# Fitting a nanobody to a DUF1667 domain-containing protein

A protein surface that mixes charged groups, greasy side chains and exposed loop backbone poses an awkward chemical problem. Covering the greasy parts pays, but any polar group stripped of water along the way needs a new partner. That was the problem facing a nanobody directed at a bacterial DUF1667 domain-containing protein.

The target sequence, possibly a single domain of that protein: MEDGNVIIKGEVCKRGKEYLKQEFLEPKRILTSTVVVEQSRSKRLPVRTRTGIPKREIFRAMDELSKVKVQPPIKIGDVIIPNFLGTGVDLLASDDIRD

The starting nanobody: DVQLVESGGGLVQAGGSLRVSCAASGRTRGRYSRGWFRQAPGKEREFVAAIRLRDGRTYYADSVKGRFTISRDSAKNTVYLQMNSLKPEDTAVYYCAAIGPFITDLLREEEFVAYWGQGTQVTVSS

This is the structural model for those sequences.
Amino acid sequence: MEDGNVIIKGEVCKRGKEYLKQEFLEPKRILTSTVVVEQSRSKRLPVRTRTGIPKREIFRAMDELSKVKVQPPIKIGDVIIPNFLGTGVDLLASDDIRD
Amino acid sequence: DVQLVESGGGLVQAGGSLRVSCAASGRTRGRYSRGWFRQAPGKEREFVAAIRLRDGRTYYADSVKGRFTISRDSAKNTVYLQMNSLKPEDTAVYYCAAIGPFITDLLREEEFVAYWGQGTQVTVSS
């Protein structure tokens, strides 16, 4: 590998080249999880980050989400936590929860 | 994004009153719960009060309960903190905070604050 660039055998499209470069420098993953719904003993709201967050943050992020309780009504795509844990990435509802 | 601007800080005698304000502007108008945190010199920032935008429910630190009142003016996208019976230990920089509207229990946790204001100084002299 060259400094700041990743070279892969064969032809590499611009998109693929950027993806591989990002994996070596700062790997990111979309986080998916669930959070507790207030006043429900069994119901949990599926959530996901809008885009990838640093992979090294994933376990801490899941631990912090275990503390989160949300109140309906909530619609798919609602921003549950903006700027999730200072990552610059929003945490979104992945499903509806009606009252 | 959301911008928060505090105003109304100043110098006040012990036992006096002061009202600070926080105006919000930006893309996610009206959807954030609002709160106040404060930081005295040499201390960690601490929770003071919050109002949940969705239903107007209020929350207070034990140290200010009964003396401070948080309220809102939805038309102006502004929250207020009325501070009565002020004590020298209330001296601090007061920061406005915006927290997501769906979260019910974490309004006291600065880790879940999405946006902060610049702070306004409140000084209580004896």

The structures and effects on binding were a prediction model's guesses, presumably sensible but never measured. A script chose the swaps, applying each set to the best design so far. Numbering ran sequentially along each chain, without an antibody scheme, and the nanobody's binding loops were CDR1, CDR2 and CDR3. The starting design had no reliable placement on the target.

## 1. Positions 32, 54 and 104

The first candidate changed every binding loop: asparagine in place of Tyr32 in CDR1, tryptophan in place of Arg54 in CDR2, and histidine in place of Thr104 in CDR3. The swaps were expected to hurt. Neither version docked convincingly, so contacts could not explain why.

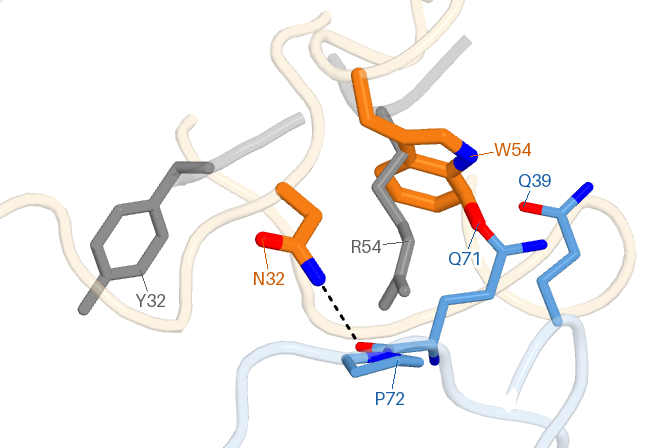
Tryptophan in place of Arg54 and asparagine in place of Tyr32 near target Gln39, Gln71 and Pro72, with the old binder overlaid on the new pose, old side chains gray, new ones orange and target residues blue. Dashes in these pictures mark polar contacts in a single prediction; the text goes by what most predictions agree on, which may be fewer bonds.

## 2. Positions 102 and 112

Next came glutamine in place of Phe102 and isoleucine in place of Phe112, both in CDR3. The modelled interface deteriorated. The loop gave up aromatic surface, but without a dependable pose, no particular contact could be blamed.

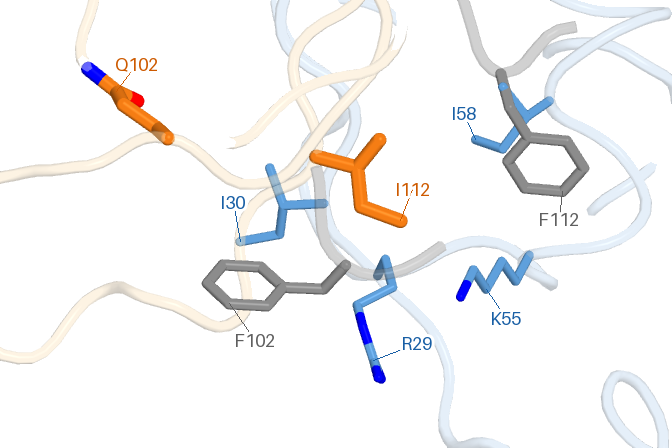
Isoleucine in place of Phe112 and glutamine in place of Phe102, with target Arg29, Ile30, Lys55 and Ile58 and the old binder overlaid.

## 3. Positions 103 and 114

Tyrosine in place of Ile103, together with leucine in place of Ala114, was expected to hurt. Both swaps added bulk to CDR3, and the nanobody's position remained uncertain.

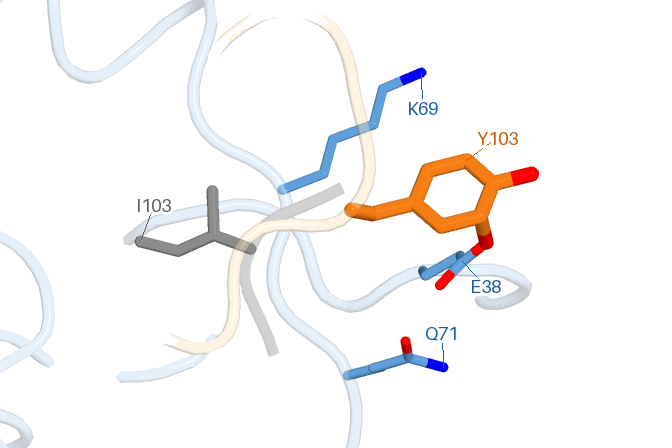
Tyrosine in place of Ile103, with target Glu38, Lys69 and Gln71 and the old binder overlaid.

## 4. Positions 32, 103 and 114

This candidate carried arginine in place of Tyr32, glutamine in place of Ile103 and methionine in place of Ala114. The modelled interface deteriorated. These flexible side chains produced no trustworthy contacts to interpret, and the starting sequence remained the best design so far.

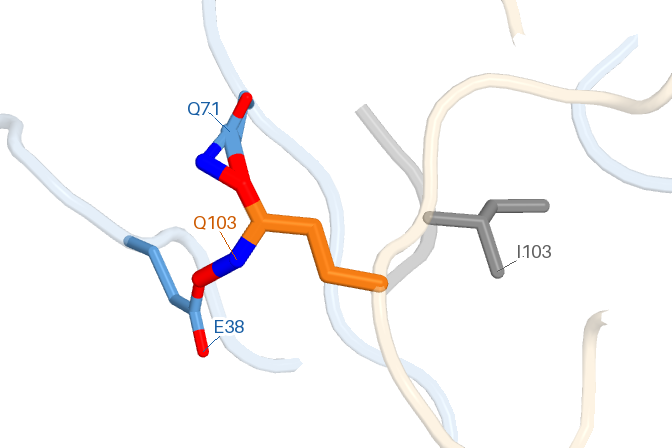
Glutamine in place of Ile103, with target Glu38 and Gln71 and the old binder overlaid.

## 5. Positions 102, 111 and 114

CDR3 then received glutamine in place of Phe102, arginine in place of Glu111 and glycine in place of Ala114. The modelled interface improved, and all three swaps were carried forward.

Now there was a pose to read. Gln102 lay against target Val70, hydrogen-bonded to Asp78 and paired its backbone with that of Gln71. Arg111 formed a salt bridge with target Glu64, which the original glutamate might have repelled, although it also sat near the target's positive Lys67. The backbone of Gly114 hydrogen-bonded to target Asn83, perhaps because having no side chain allowed a close approach. The swaps arrived together, so the credit was shared.

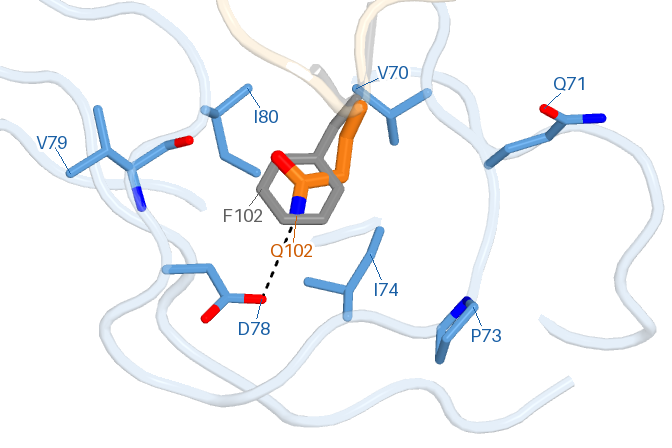
Glutamine in place of Phe102, among target residues including Val70, Gln71 and Asp78.

## 6. Positions 104 and 111

Glutamate in place of Thr104 and tyrosine in place of Arg111 were expected to hurt. Thr104 had hydrogen-bonded to target Glu38 and the backbone of Lys69, while Arg111 had paired with target Glu64. Afterwards, the pose became unreliable. Setting an acid beside an acid and removing a salt bridge were both plausible causes.

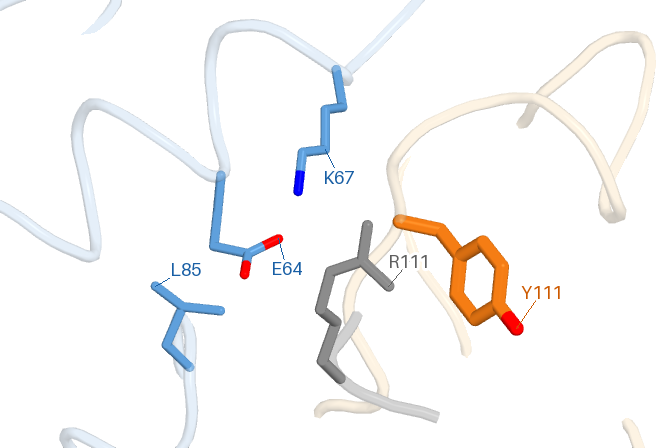
Tyrosine in place of Arg111, overlaid on the earlier pose beside target Glu64, Lys67 and Leu85.

## 7. Positions 54 and 114

With glycine in place of Arg54 and threonine in place of Gly114, the modelled interface deteriorated. Arg54 had hydrogen-bonded to the target backbone at Gln71 and Pro72, and Gly114 to target Asn83. The candidate had no clear placement, possibly because branched threonine crowded a spot that suited glycine.

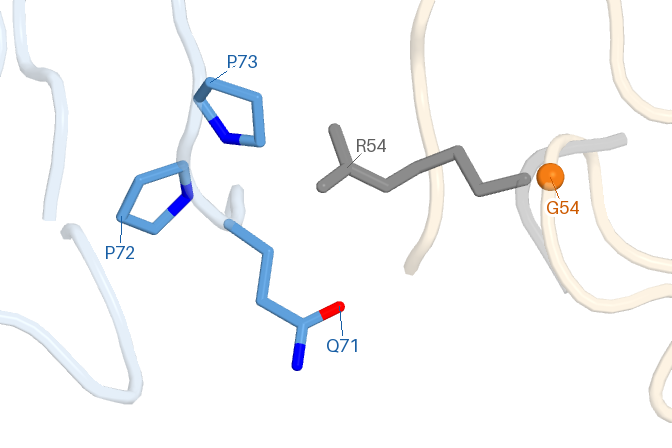
Glycine in place of Arg54, overlaid on the earlier pose beside target Gln71, Pro72 and Pro73.

## 8. Positions 54 and 104

Methionine in place of Arg54 and asparagine in place of Thr104 left the modelled interface about level. Met54 traded arginine's hydrogen bonds for packing against target Pro73. Asn104, neutral and polar like threonine, preserved the bonds to target Glu38 and between its own backbone and Lys69, adding one to Gln71 while losing contact with Val70. Gains and losses apparently balanced, and the swaps were not kept.

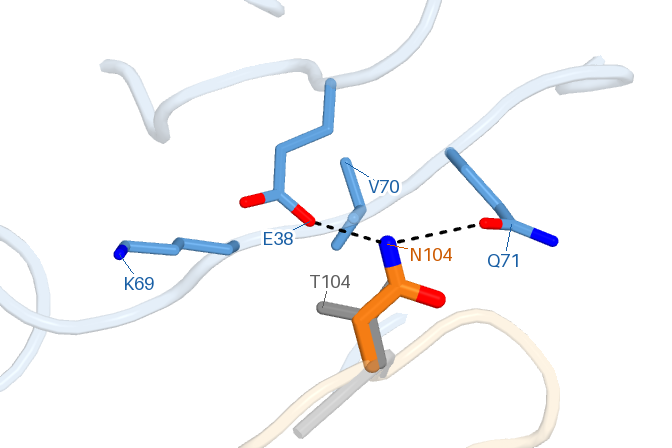
Asparagine in place of Thr104, with target Glu38, Lys69, Val70 and Gln71.

## 9. Positions 105, 114 and 115

The next set was serine in place of Asp105, phenylalanine in place of Gly114 and valine in place of Tyr115. It was expected to hurt. Removing Asp105's charge from near target Glu38 looked chemically reasonable, but no credible pose survived. Any benefit may have been outweighed further along CDR3, where Gly114 had bonded to target Asn83 and Tyr115 had covered target Pro82 and Asn83.

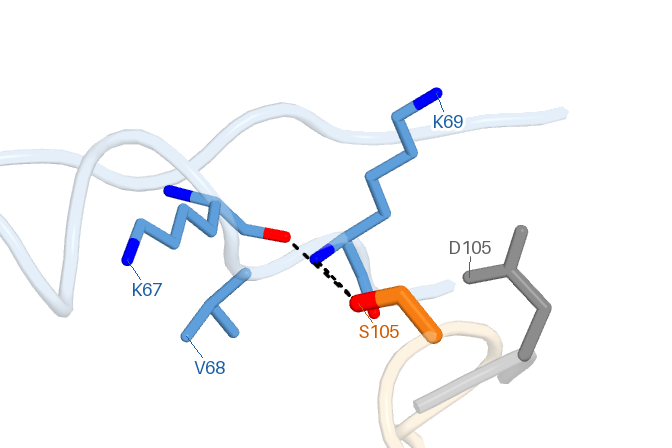
Serine in place of Asp105, with target Lys67, Val68 and Lys69.

## 10. Positions 113 and 114

Phenylalanine went in place of Val113, and arginine in place of Gly114. The modelled interface deteriorated, and the docking became uncertain. Val113 had held no lasting target contact, so suspicion fell more naturally on the long arginine replacing glycine beside target Asn83.

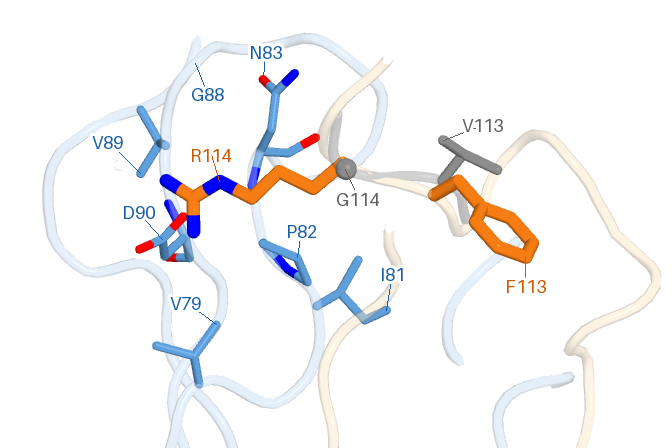
Arginine in place of Gly114 and phenylalanine in place of Val113, overlaid on the earlier pose near target Ile81, Pro82 and Asn83.

## 11. Positions 31 and 108

Serine in place of Arg31 in CDR1 and leucine in place of Arg108 in CDR3 were expected to help greatly. This became the best design so far.

Neither position touched the target consistently, before or after. Elsewhere, Gln102 actually lost its packing on target Val70 and its hydrogen bonds to Gln71 and Asp78. The contacts did not explain the gain; reduced positive charge or altered loop preferences were only possibilities.

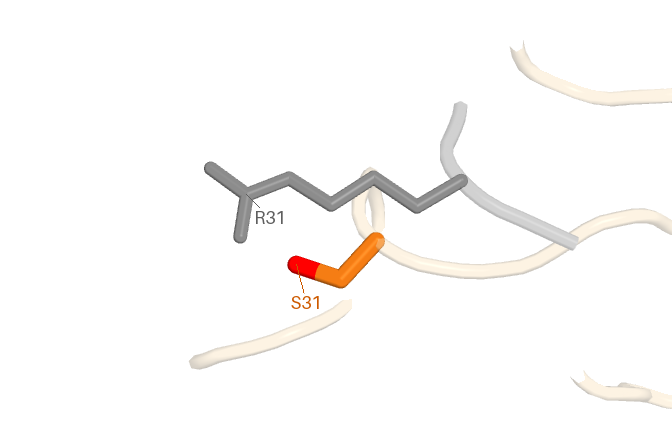
Serine in place of Arg31, with no target residue close enough to draw.

## 12. Positions 112, 114 and 115

This candidate combined isoleucine in place of Phe112, tyrosine in place of Gly114 and aspartate in place of Tyr115. The modelled interface deteriorated sharply. Phe112 had nestled against target Glu64, Val68, Ile81 and Leu85, a largely hydrophobic patch suited to a broad ring, while Gly114 and Tyr115 had held target Asn83. With that whole stretch altered, the nanobody could not be placed reliably.

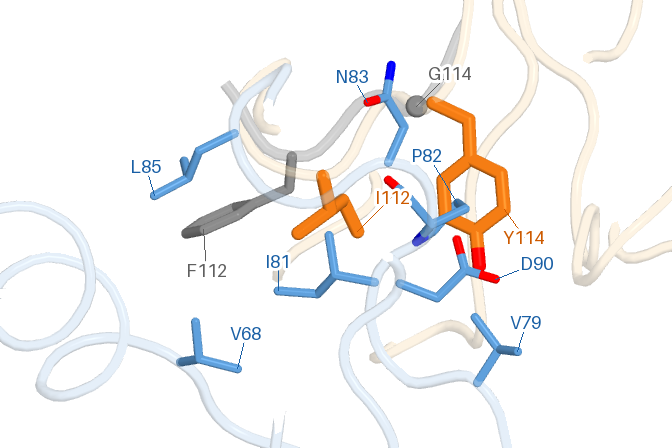
Tyrosine in place of Gly114 and isoleucine in place of Phe112, overlaid on the earlier pose near target Val68, Ile81, Asn83 and Leu85.

## 13. Positions 99 and 112

Glycine in place of Ile99 and isoleucine in place of Phe112 were expected to hurt badly. Position 99 in CDR3 only grazed target Pro82 either way. Ile112 merely brushed target Val68 and Ile81, where phenylalanine had packed firmly. The pose shifted, costing Tyr32 its packing on target Pro82 and Arg111 its packing on target Glu64. Greasiness alone seemed insufficient at 112, though Gly99 might also have loosened the loop.

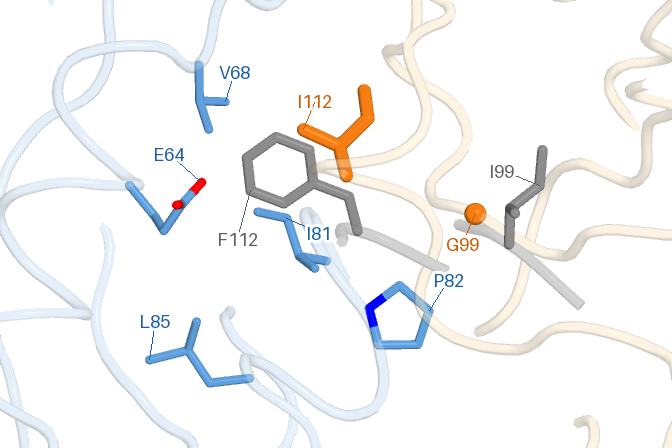
Isoleucine in place of Phe112 and glycine in place of Ile99, with target Glu64, Val68, Ile81, Pro82 and Leu85.

## 14. Positions 102 and 111

With tyrosine in place of Gln102 and glutamate in place of Arg111, the modelled interface deteriorated severely.

Locally, the tyrosine looked attractive. Where glutamine had only skimmed target Gln71 and Pro73, it packed against Val70, Ile74, Asp78 and Ile80 and hydrogen-bonded to Asp78. Arg54 also gained bonds to the target backbone. But Glu111 turned the salt bridge with target Glu64 into a meeting of like charges, and Phe112 lost target Leu85. The charge reversal probably outweighed the added contacts.

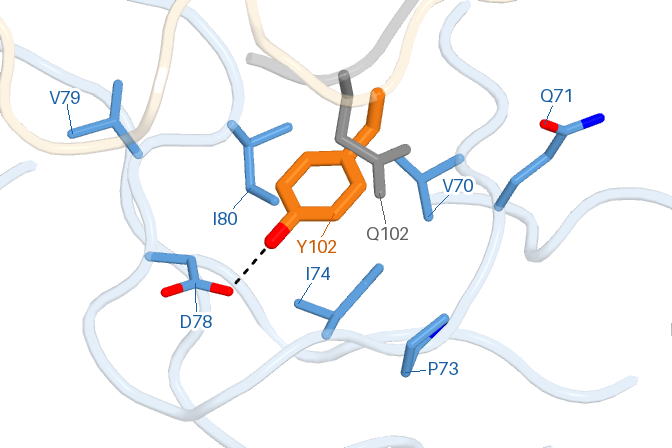
Tyrosine in place of Gln102, among target residues including Val70, Ile74, Asp78 and Ile80.

## 15. Positions 106, 112 and 115

Next were phenylalanine in place of Leu106, isoleucine in place of Phe112 and glycine in place of Tyr115. They were expected to hurt a great deal. Leu106 had rested on target Val68 and Lys69, Phe112 on the hydrophobic patch, and Tyr115 on target Asn83. Reshaping all these packing surfaces left no dependable pose, and no way to divide the blame.

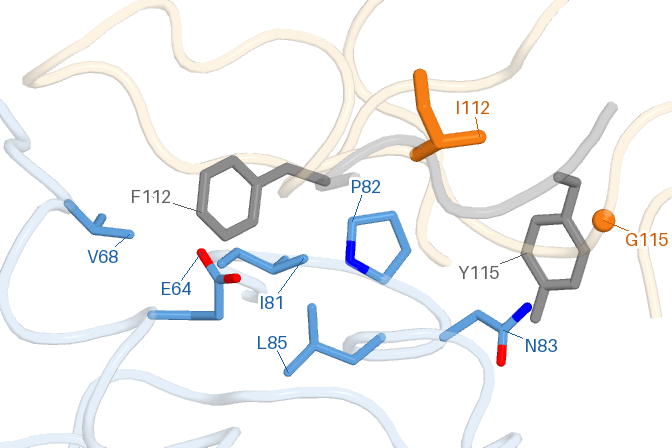
Isoleucine in place of Phe112 and glycine in place of Tyr115, overlaid on the earlier pose near target Val68, Ile81, Asn83 and Leu85.

## 16. Positions 27, 29 and 101

CDR1 took lysine in place of Arg27 and isoleucine in place of Arg29, while CDR3 took glycine in place of Pro101. The modelled interface improved greatly, and all three swaps were kept.

Neither CDR1 position had a stable target contact in either version. Pro101 had leaned on target Val79, whereas Gly101 made a backbone-to-backbone hydrogen bond with it. Glycine offers flexibility and a backbone NH that proline lacks, which may have enabled this pairing. Tyr32 also gained packing on target Val79 and Asp90 and a hydrogen bond to Asp90, while Phe112 lost target Val68. No swap's contribution was isolated.

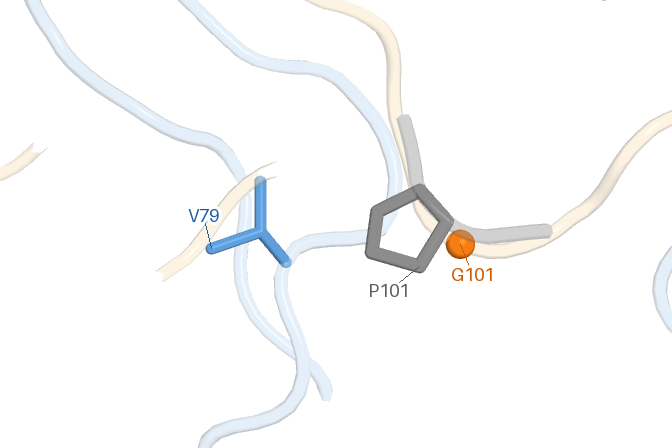
Glycine in place of Pro101, beside target Val79.

## 17. Positions 54, 101 and 107

Serine in place of Arg54, alanine in place of Gly101 and tyrosine in place of Leu107 were expected to hurt severely. Ala101 retained the backbone bond to target Val79, and position 54 lost only a glancing touch on target Pro73. Leu107, however, had packed against target Val68 and Ile81, and tyrosine found no lasting contact. Leu106 also lost target Lys67. A poor fit for the larger, more polar ring seemed the likeliest explanation.

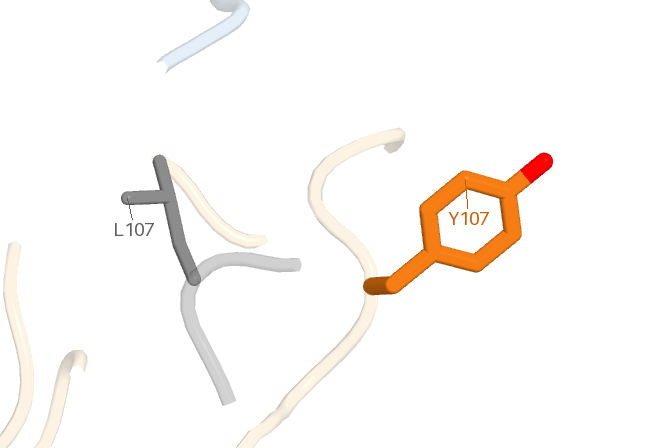
Tyrosine in place of Leu107, with the old binder overlaid and no target residue close enough to draw.

## 18. Positions 109, 111 and 112

Here the swaps were lysine in place of Glu109, glutamate in place of Arg111 and tryptophan in place of Phe112. The modelled interface deteriorated. Position 109 stayed out of steady contact, and Trp112 packed against target Glu64, Val68, Ile81 and Phe84, suggesting room for a larger ring. Glu111 no longer engaged the target, making the missing salt bridge the more likely cost.

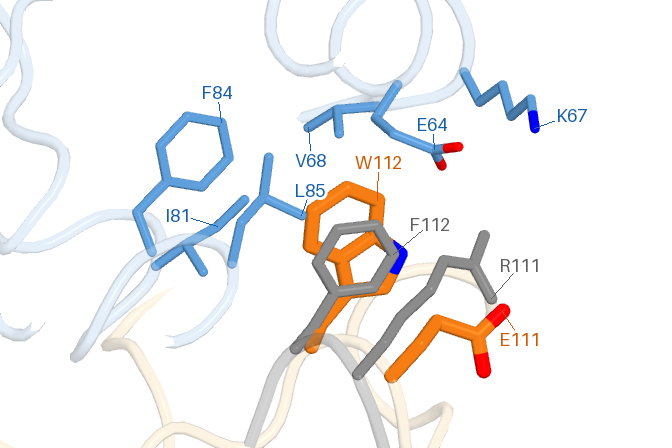
Tryptophan in place of Phe112 and glutamate in place of Arg111, near target Glu64, Lys67, Val68, Ile81 and Phe84.

## 19. Positions 100, 102 and 111

Tryptophan in place of Gly100, methionine in place of Gln102 and asparagine in place of Arg111 were expected to hurt badly. Gly100 had sat just within reach of target Val79, Ile80 and Pro82, perhaps leaving little room for a ring. Gln102 had by now returned to target Val70 and bonded to the backbone of Gln71, and Arg111 had supplied its salt bridge. The candidate had no reliable pose to distinguish these possible losses.

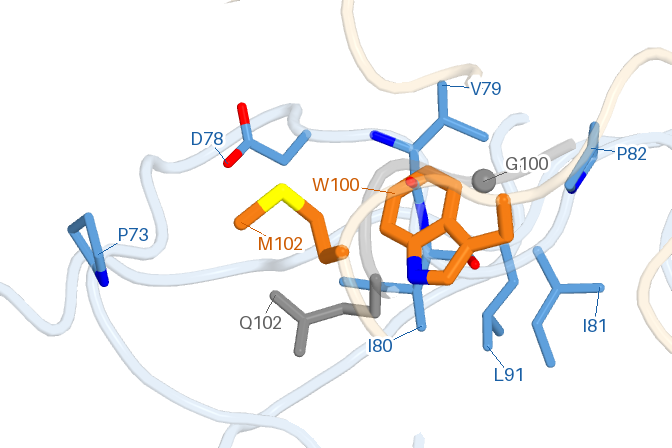
Methionine in place of Gln102 and tryptophan in place of Gly100, overlaid on the earlier pose near target Asp78, Val79, Ile80 and Pro82.

## What this target asked of a binder

Candidate 16 was the best overall, with a confidently predicted interface and a large expected improvement over the start. It combined the swaps from candidates 5, 11 and 16.

Its sequence: DVQLVESGGGLVQAGGSLRVSCAASGKTIGSYSRGWFRQAPGKEREFVAAIRLRDGRTYYADSVKGRFTISRDSAKNTVYLQMNSLKPEDTAVYYCAAIGGQITDLLLEERFVGYWGQGTQVTVSS

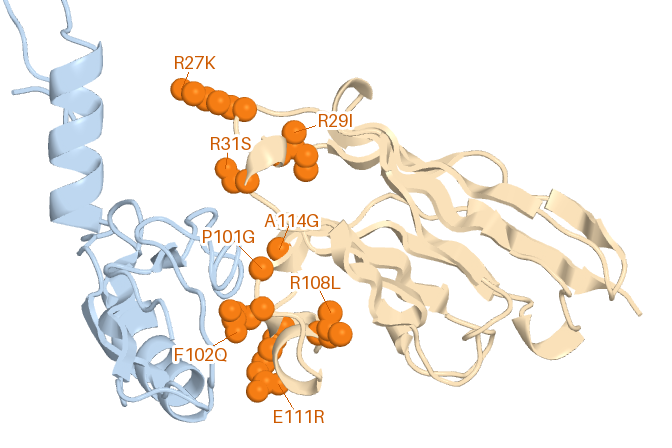
The whole final complex, with the target pale blue, the binder pale orange and side chains that differ from the start as orange spheres.

CDR3 carried most of the modelled interface, supported by CDR1's Tyr32 against target Val79, Pro82 and Asp90. The predictions favored arginine at 111 opposite target Glu64, an aromatic ring at 112 against target Ile81 and Leu85, and leucines at 106 and 107 around target Val68. They also favored close backbone approaches, with glycine at 101 bonding to target Val79 and glycine at 114 to target Asn83, where Tyr115 added packing. Gln102 supplied a neutral polar partner for the backbone of target Gln71.

The predictions disfavored candidates that removed the positive charge at 111, put isoleucine at 112, shrank Tyr115, or introduced large rings at 100, 106 or 107. No design with a side chain at 114 docked convincingly. Both large gains included removing arginines that made no steady contact, for reasons that remained unclear. Because swaps always came in groups, each preference was an inference, but together they favored a matched charge, well-fitted hydrophobic side chains and small residues where the binder's backbone met the target.